The binder covers a surface of a PPC domain-containing protein from Gammaproteobacteria where loops meet strands. The loops present a tryptophan, tyrosines and a leucine among charged side chains, and the strands add aspartates and further tyrosines.

Target sequence: MNSKEMGSGPVLVVGYQAGSDCGGLSESNLSADKGNWLHYSVEVPAGMSSLQVNIAGGSGDADLYVREGSQPTLSSYDCRPWVDGNEESCSIDNPAATSWHISIYGYSDFSGVSLNAQWQP

The binder is a 123-residue nanobody with this starting sequence: QVQLVESGGGLVQAGGSLRLSCTASGRISDLFVMAWFRQAPGKERDRVSAISLFHDDTWYHDSVKGRFTISRDNAKNTVYLQMNSLKPEDTAVYYCAAASEDGRLYEEDVDYWGQGTQVTVSS

Co-folded model of the target and the binder:
């Protein structure tokens, strides 16, 4: 887990801790209609032990798709939890040092969903 | 376009096992998912289990997790539901369902239904 300090205005202060090379992506209040996609990606550095991707909250039924190297489709993904609702997780052990694509599909209309993706050494 | 034929239903005592089969025919290359639903007397039809035809991902309703297993045999275009440790509350007509779009299949998203097969679990 990275430690970060946030100041007012545009300044972001990131604290370094020994042995920590974390990073990731965080989005909130996401929405889409049934049948539509939201697409994201992260660049995972070499030597990471995990990539953890979670969606949570909101209403509706959003489905999480995660794929190494290219954008997921309904039939092409490395991880799809495939559960009802918006509480979904993908955990990738020893992720390749490349782009990882994270997509959220509206299995039904959804709103208020958060996304958190994080790699760790 | 697609026909689904179920078999394997019957009468069994509580604690027993049954295996349901559903064979698909017709334009089956367009199918993404197959699933089992059930309708108990006096109740709405509910989802039981689903299997992706591309990646073999599976989904189970919480009430059957650990007792039921969905599987498929692509060479026979057949999906199975192995039902173990059956309880009287599992008594229902079981329906095979299929769709050409992805999902765990809410009833409104089903494209094709089988005729149903009765499962009765006596106490």
């Amino acid at each position: 887990m990275n430690s970060k300090e946030m100041g007012s205005g545009p300044v972001l202060v990131v604290g370094y801790q020994a042995g920590s090379d974390c990073g990731g992506l965080s989005e909130s209040n996401l929405s889409a209609d049934k049948g539509n996609w939201l697409h994201y990606s992260v660049e995972v550095p070499a030597g990471m032990s995990s990539l953890q991707v979670n969606i949570a909250g909101g209403s509706g039924d959003a489905d999480l798709y995660v794929r190494e190297g290219s954008q997921p489709t309904l039939s092409s993904y490395d991880c799809r939890p495939w559960v009802d609702g918006n509480e979904e997780s993908c955990s990738i052990d020893n992720p390749a040092a490349t782009s990882w694509h994270i997509s959220i599909y509206g299995y039904s209309d959804f709103s208020g969903v958060s996304l958190n993706a994080q790699w760790q050494p | 376009q697609v026909q689904l034929v179920e078999s394997g239903g019957g009468l069994v005592q509580a604690g027993g096992s049954l295996r349901l089969s559903c064979t698909a025919s017709g334009r089956i290359s367009d199918l993404f998912v197959m699933a089992w639903f059930r309708q108990a007397p006096g109740k709405e039809r509910d989802r039981v289990s689903a299997i992706s035809l591309f990646h073999d991902d599976t989904w189970y309703h919480d009430s059957v997790k650990g007792r039921f297993t969905i599987s498929r045999d692509n060479a026979k275009n057949t999906v199975y539901l192995q039902m173990n440790s059956l309880k009287p509350e599992d008594t229902a007509v079981y329906y095979c369902a299929a769709a050409s779009e992805d999902g765990r299949l809410y009833e409104e998203d089903v494209d094709y239904w089988g005729q149903g097969t009765q499962v009765t679990v006596s106490s």

Numbering is sequential along each chain and follows no antibody scheme. All structures and outcomes described here are computed predictions, and none comes from an experiment.

In the starting complex, the binder's CDR2 lies against target Ser75, Tyr77, Arg80 and Trp82, while Arg104 in CDR3 forms salt bridges with target Asp61, Asp63 and Asp84. Each new design is made from the best design so far and compared with it.

Design 1 changes Phe32 to Asp, and predicted affinity holds steady. The CDR1 phenylalanine rests against target Leu74 and Ser75, whereas the aspartate finds no lasting partner. Other contacts also lapse, including that of binder Val33 with target Trp82, so they appear to contribute little here. The starting design is kept.

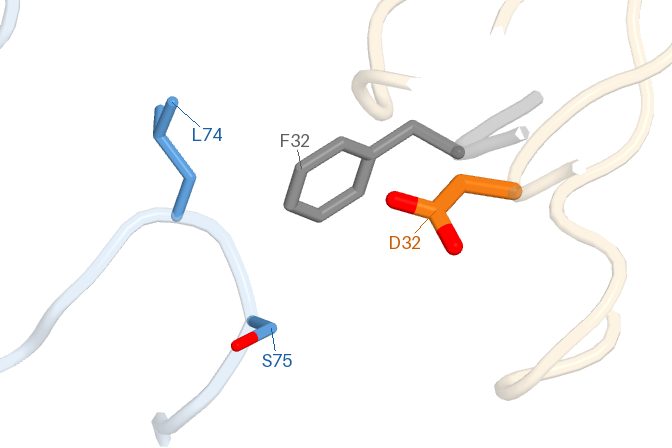
Phe32 to Asp beside target Leu74 and Ser75, with the old side chain in gray, the new one in orange and target residues in blue. Throughout, dashed lines are the polar contacts of just the one model drawn; the text goes by what most predictions agree on, which may be fewer bonds.

Design 2 combines Asp102 to Glu, Gly103 to Leu and Tyr106 to Arg, and the modelled interface improves. Glu102 keeps the salt bridge to target Arg80 and adds a backbone hydrogen bond to it, while trading contacts with target Tyr65 and Leu74 for packing against Ser75 and Arg80. Leu103 lays a hydrophobic side chain on target Leu74 and Tyr105, which glycine cannot do. Arg106 stays on target Tyr107 but loses the hydrogen bond to Asp61 and sits near the like charge of Lys34. The added packing plausibly helps, although no single replacement can be credited. All three are carried forward.

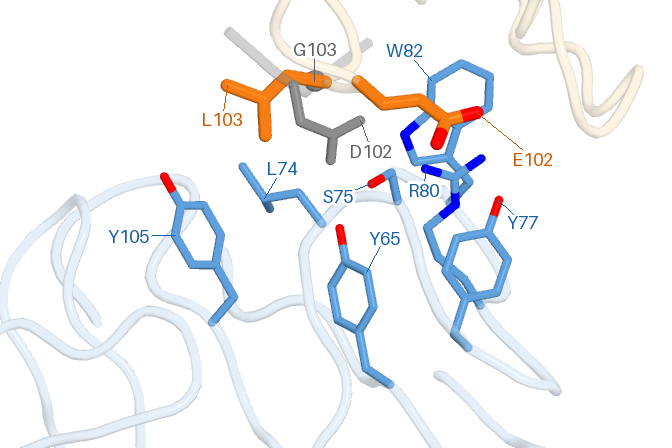
Asp102 to Glu and Gly103 to Leu among target Tyr65, Leu74, Ser75, Arg80 and Tyr105.

With Phe32 to Leu, Val33 to Pro and Glu102 to Asp, design 3 scores below design 2. Neither new CDR1 residue holds on to the target. Asp102 retains the polar bonds to target Arg80 but lacks the packing of the longer glutamate, and binder His55 loses its hydrogen bonds to target Ser75 and Tyr77. Any of these losses could contribute.

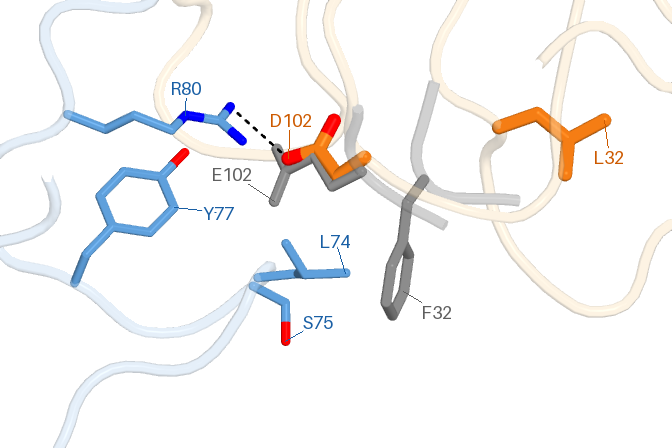
Glu102 to Asp and Phe32 to Leu near target Leu74, Ser75, Tyr77 and Arg80.

Design 4 brings Ile28 to Thr, Glu102 to Asp and Leu103 to Gly, and predicted affinity falls. Binder position 28 has no stable contact in either form. Asp102 keeps only the salt bridge to target Arg80, and Gly103 gives up target Leu74 and Tyr105, which suggests a cost from thinner CDR3 packing.

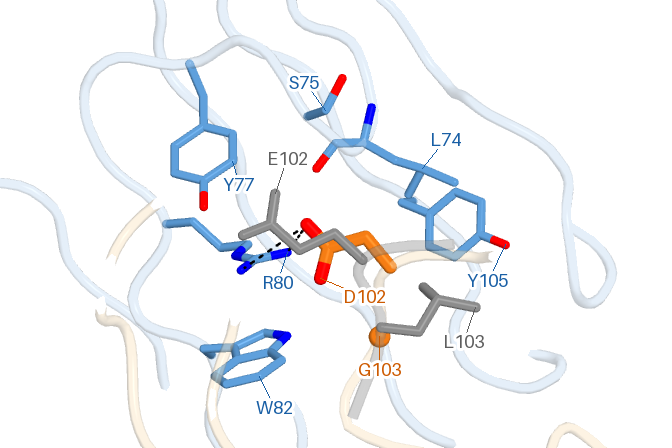
Glu102 to Asp and Leu103 to Gly with target Leu74, Ser75, Arg80 and Tyr105.

In design 5, His55 to Phe is predicted to diminish binding sharply. The CDR2 histidine nestles against target Ser75 and Tyr77, hydrogen bonding to Tyr77 and to the Ser75 backbone. With phenylalanine, the binder cannot be placed reliably. The new ring lacks histidine's polar nitrogens, so the site probably needs more than an aromatic surface.

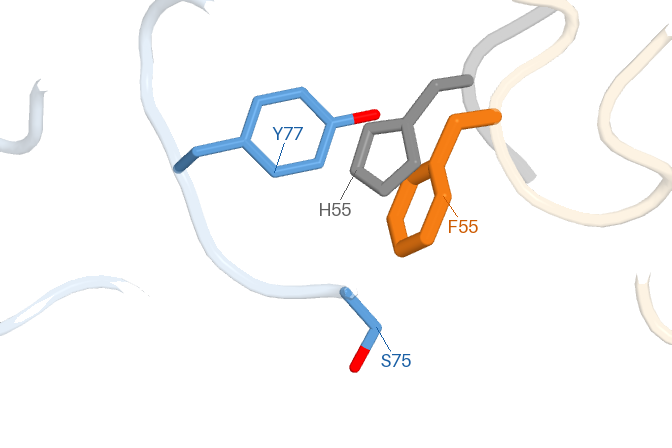
His55 to Phe next to target Ser75 and Tyr77.

Design 6 carries His55 to Trp, Asp57 to Lys and Glu101 to Asn, and is far less likely to bind, by the model. No dependable complex emerges. Besides removing the histidine, the design puts a positive charge where Asp57 pairs with target Arg80, which may cause repulsion. Binder Glu101 only grazes target Leu74 beforehand.

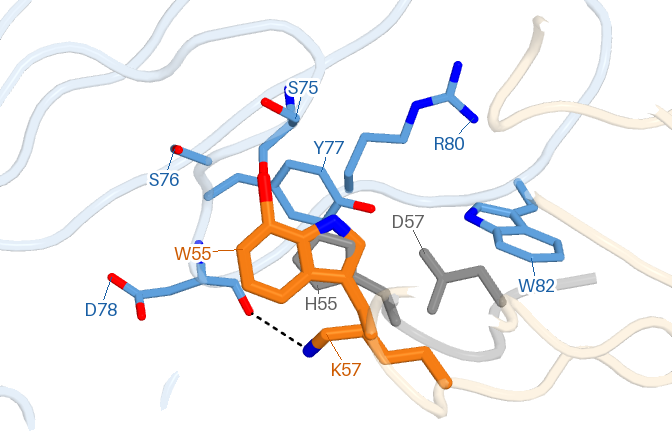
His55 to Trp and Asp57 to Lys facing target Ser75, Tyr77, Arg80 and Trp82.

Ser52 to Tyr, Glu102 to Asp and Arg104 to Gln make up design 7, which scores far below the best design so far. Its binding geometry is uncertain. Neutral glutamine cannot reproduce the salt bridges from Arg104 to the target's aspartates, and tyrosine may crowd target Trp82, where the small serine fits. These effects cannot be separated here.

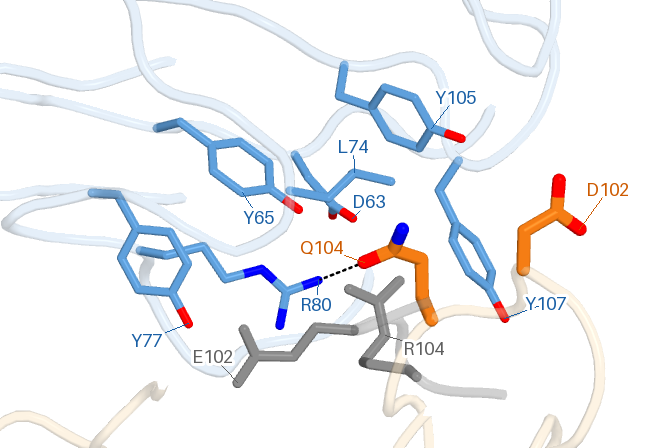
Arg104 to Gln and Glu102 to Asp with target Asp63, Tyr65, Arg80 and Tyr107.

Design 8 changes Ser52 to Arg, and predicted affinity falls steeply. The serine sits against target Trp82, while the arginine variant has no trustworthy placement. Limited room would explain both this result and the preceding one with tyrosine, and the positive charge of nearby target Arg80 may add to the penalty.

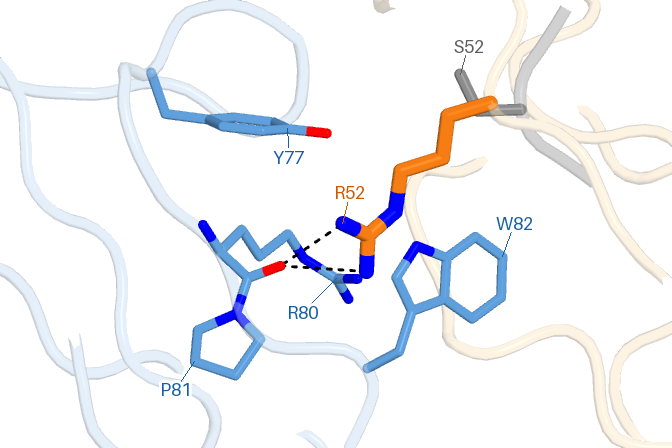
Ser52 to Arg beside target Tyr77, Arg80, Pro81 and Trp82.

Design 9 joins His55 to Gly, Glu102 to Asp and Arg106 to Tyr, and the modelled interface deteriorates severely. The new contacts are too uncertain to describe. Asp102 and Tyr106 both occur in the starting complex, so suspicion falls on the loss of the histidine's bonds to target Ser75 and Tyr77, though that change is not isolated.

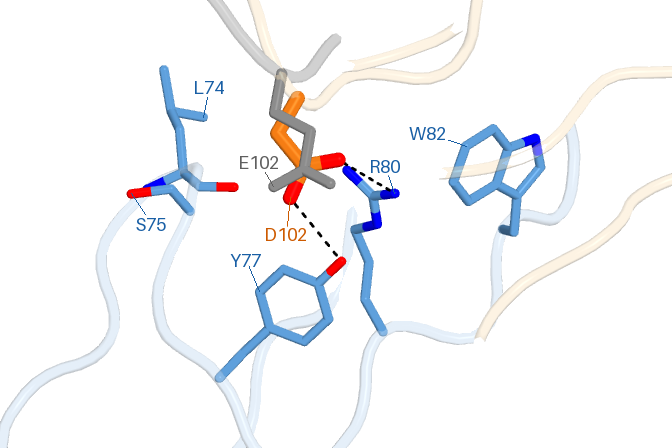
Glu102 to Asp near target Leu74, Ser75, Tyr77, Arg80 and Trp82.

In design 10, Phe54 to Asn is predicted to boost binding. Neither residue at this CDR2 position keeps a contact with the target, although binder Glu102 gains a hydrogen bond to target Tyr77. The effect may be indirect, perhaps through the shape of the loop. This becomes the best design so far.

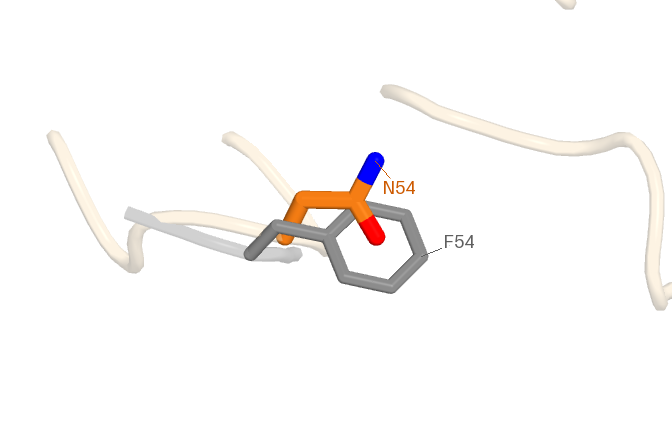
Phe54 to Asn, with no target residue close enough to be drawn.

Design 11 changes Leu105 to Pro, and predicted affinity rises. Both residues merely brush target Tyr107. Binder Phe32 parts from target Ser75, and Glu102 loses its new bond to target Tyr77, so the contacts do not explain the gain. Proline may stiffen CDR3 beside Arg104. The replacement is carried forward.

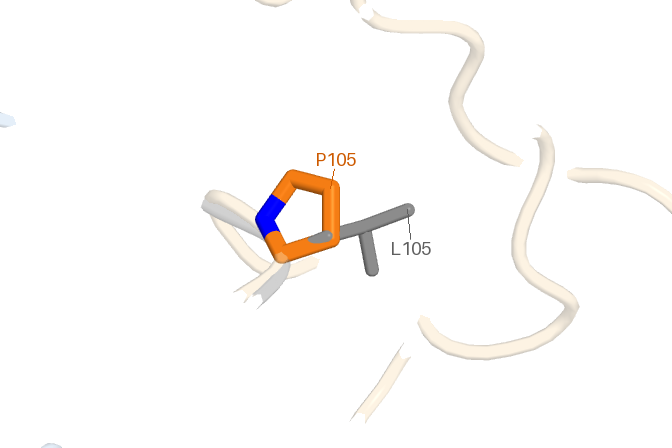
Leu105 to Pro, with no target residue within drawing range.

With Asp57 to Trp, design 12 scores far below design 11. Tryptophan still touches target Trp82 but forfeits the aspartate's hydrogen bond to Tyr77 and salt bridge to Arg80. Binder His55 and Glu102 also lose hydrogen bonds. A small acidic residue therefore seems to support a polar network that a large ring cannot maintain.

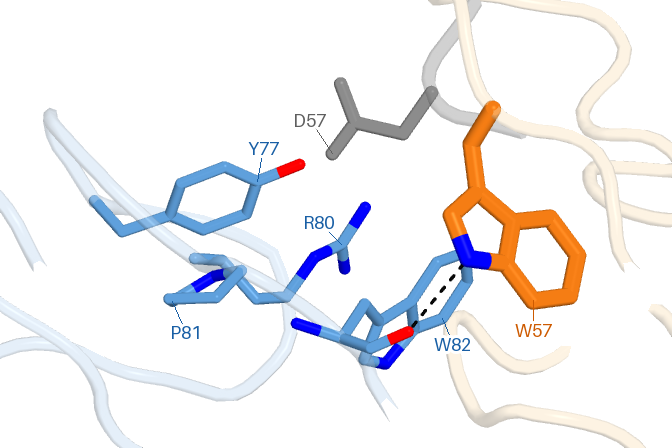
Asp57 to Trp against target Tyr77, Arg80, Pro81 and Trp82.

Design 13 changes Glu101 to Met, leaving predicted binding about the same. The CDR3 glutamate skims target Leu74, and methionine skims both Leu74 and Tyr105. The position seems too peripheral for charge or hydrophobicity to matter much, and Glu101 is retained.

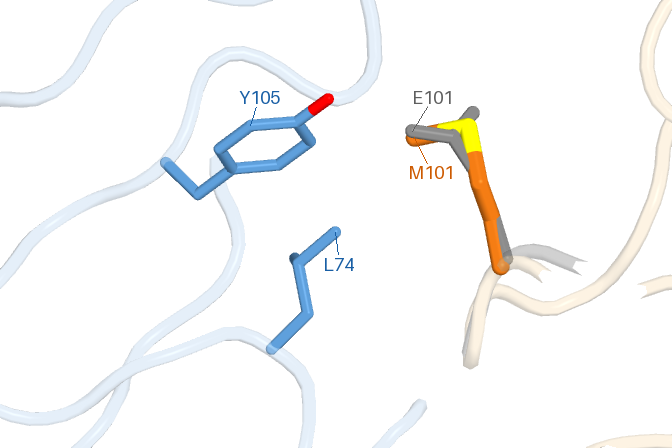
Glu101 to Met near target Leu74 and Tyr105.

Design 14 combines Ser52 to Tyr, Pro105 to Ile and Glu108 to Ser, and the model rates it much less likely to bind. No convincing bound arrangement is found. Bulk at position 52 may again crowd target Trp82, but the design also removes the proline and the salt bridge from Glu108 to target Lys34.

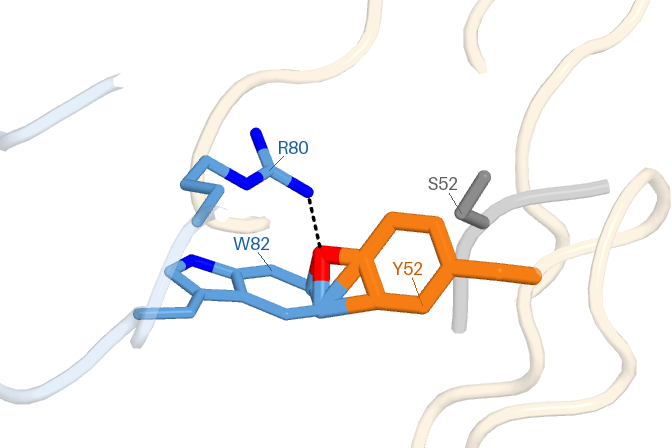
Ser52 to Tyr beside target Arg80 and Trp82.

In design 15, Leu103 to Gly makes predicted affinity fall sharply. Packing against target Leu74 and Tyr105 gives way to glancing contact with Arg80 and Trp82, and binder Glu102 loses its backbone hydrogen bond to target Arg80. Made alone, this replacement shows that the leucine matters to the model, probably by covering hydrophobic surface and steadying its neighbour.

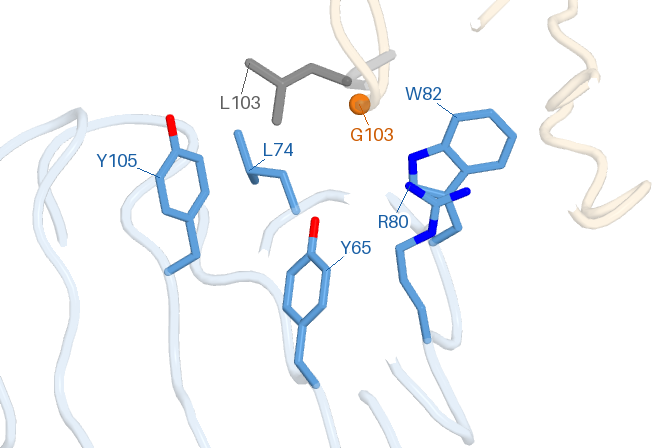
Leu103 to Gly among target Tyr65, Leu74, Arg80, Trp82 and Tyr105.

Design 16 brings Trp59 to His, Arg104 to Pro and Arg106 to Tyr, and the modelled interface deteriorates greatly. His59 still meets target Trp82 and hydrogen bonds to Asp84, while Tyr106 rests on target Lys34 and Tyr107. Pro104, however, loses the salt bridges to target Asp61, Asp63 and Asp84. That is the likeliest cause, although the other replacements may share in it.

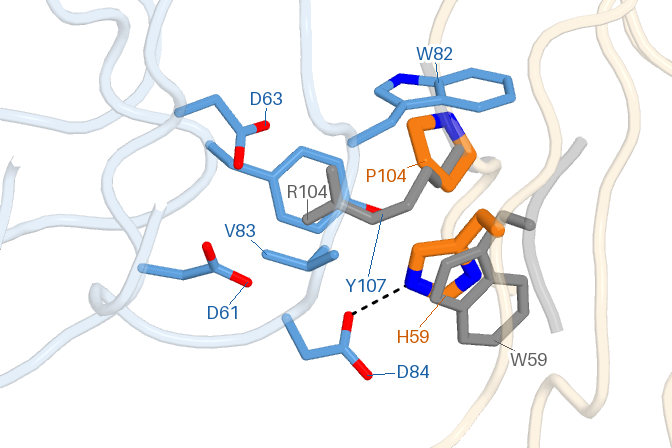
Arg104 to Pro and Trp59 to His with target Asp61, Asp63, Trp82, Asp84 and Tyr107.

The best design overall is design 11, which carries Phe54 to Asn, Asp102 to Glu, Gly103 to Leu, Leu105 to Pro and Tyr106 to Arg. It scores far above the start, and its interface is predicted with confidence.

Its sequence: QVQLVESGGGLVQAGGSLRLSCTASGRISDLFVMAWFRQAPGKERDRVSAISLNHDDTWYHDSVKGRFTISRDNAKNTVYLQMNSLKPEDTAVYYCAAASEELRPREEDVDYWGQGTQVTVSS

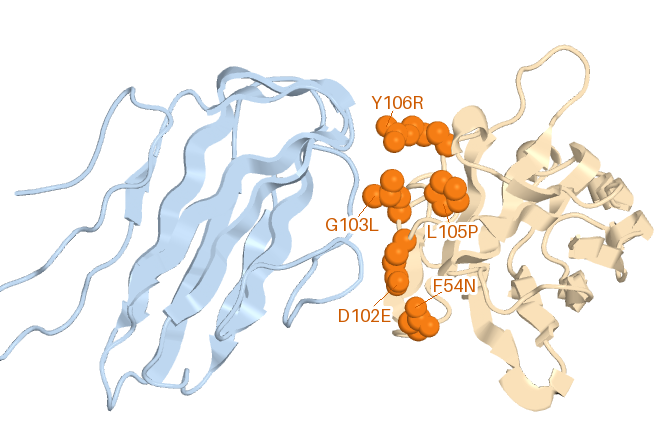
The whole final complex, with the target in pale blue, the binder in pale orange and side chains that differ from the start as orange spheres.

Against this target, the predictions favor a CDR2 with hydrogen-bonding His55 at target Ser75 and Tyr77, acidic Asp57 facing target Arg80, and small Ser52 beside target Trp82. In CDR3 they favor hydrophobic Leu103 over target Leu74 and Tyr105. Evidence from combined replacements also supports positive Arg104 among the target's aspartates and glutamate over aspartate at 102. The favored interface further places binder Trp59 on target Trp82, and pairs binder Arg47 and Glu108 with target Asp84 and Lys34, respectively. Binder Asn54 and Pro105 are preferred despite little or no direct contact, while positions 32 and 101 tolerate the single replacements tried. The predictions disfavor bulk at 52, removal of the histidine at 55, loss of charge at 57 or 104, and glycine at 103.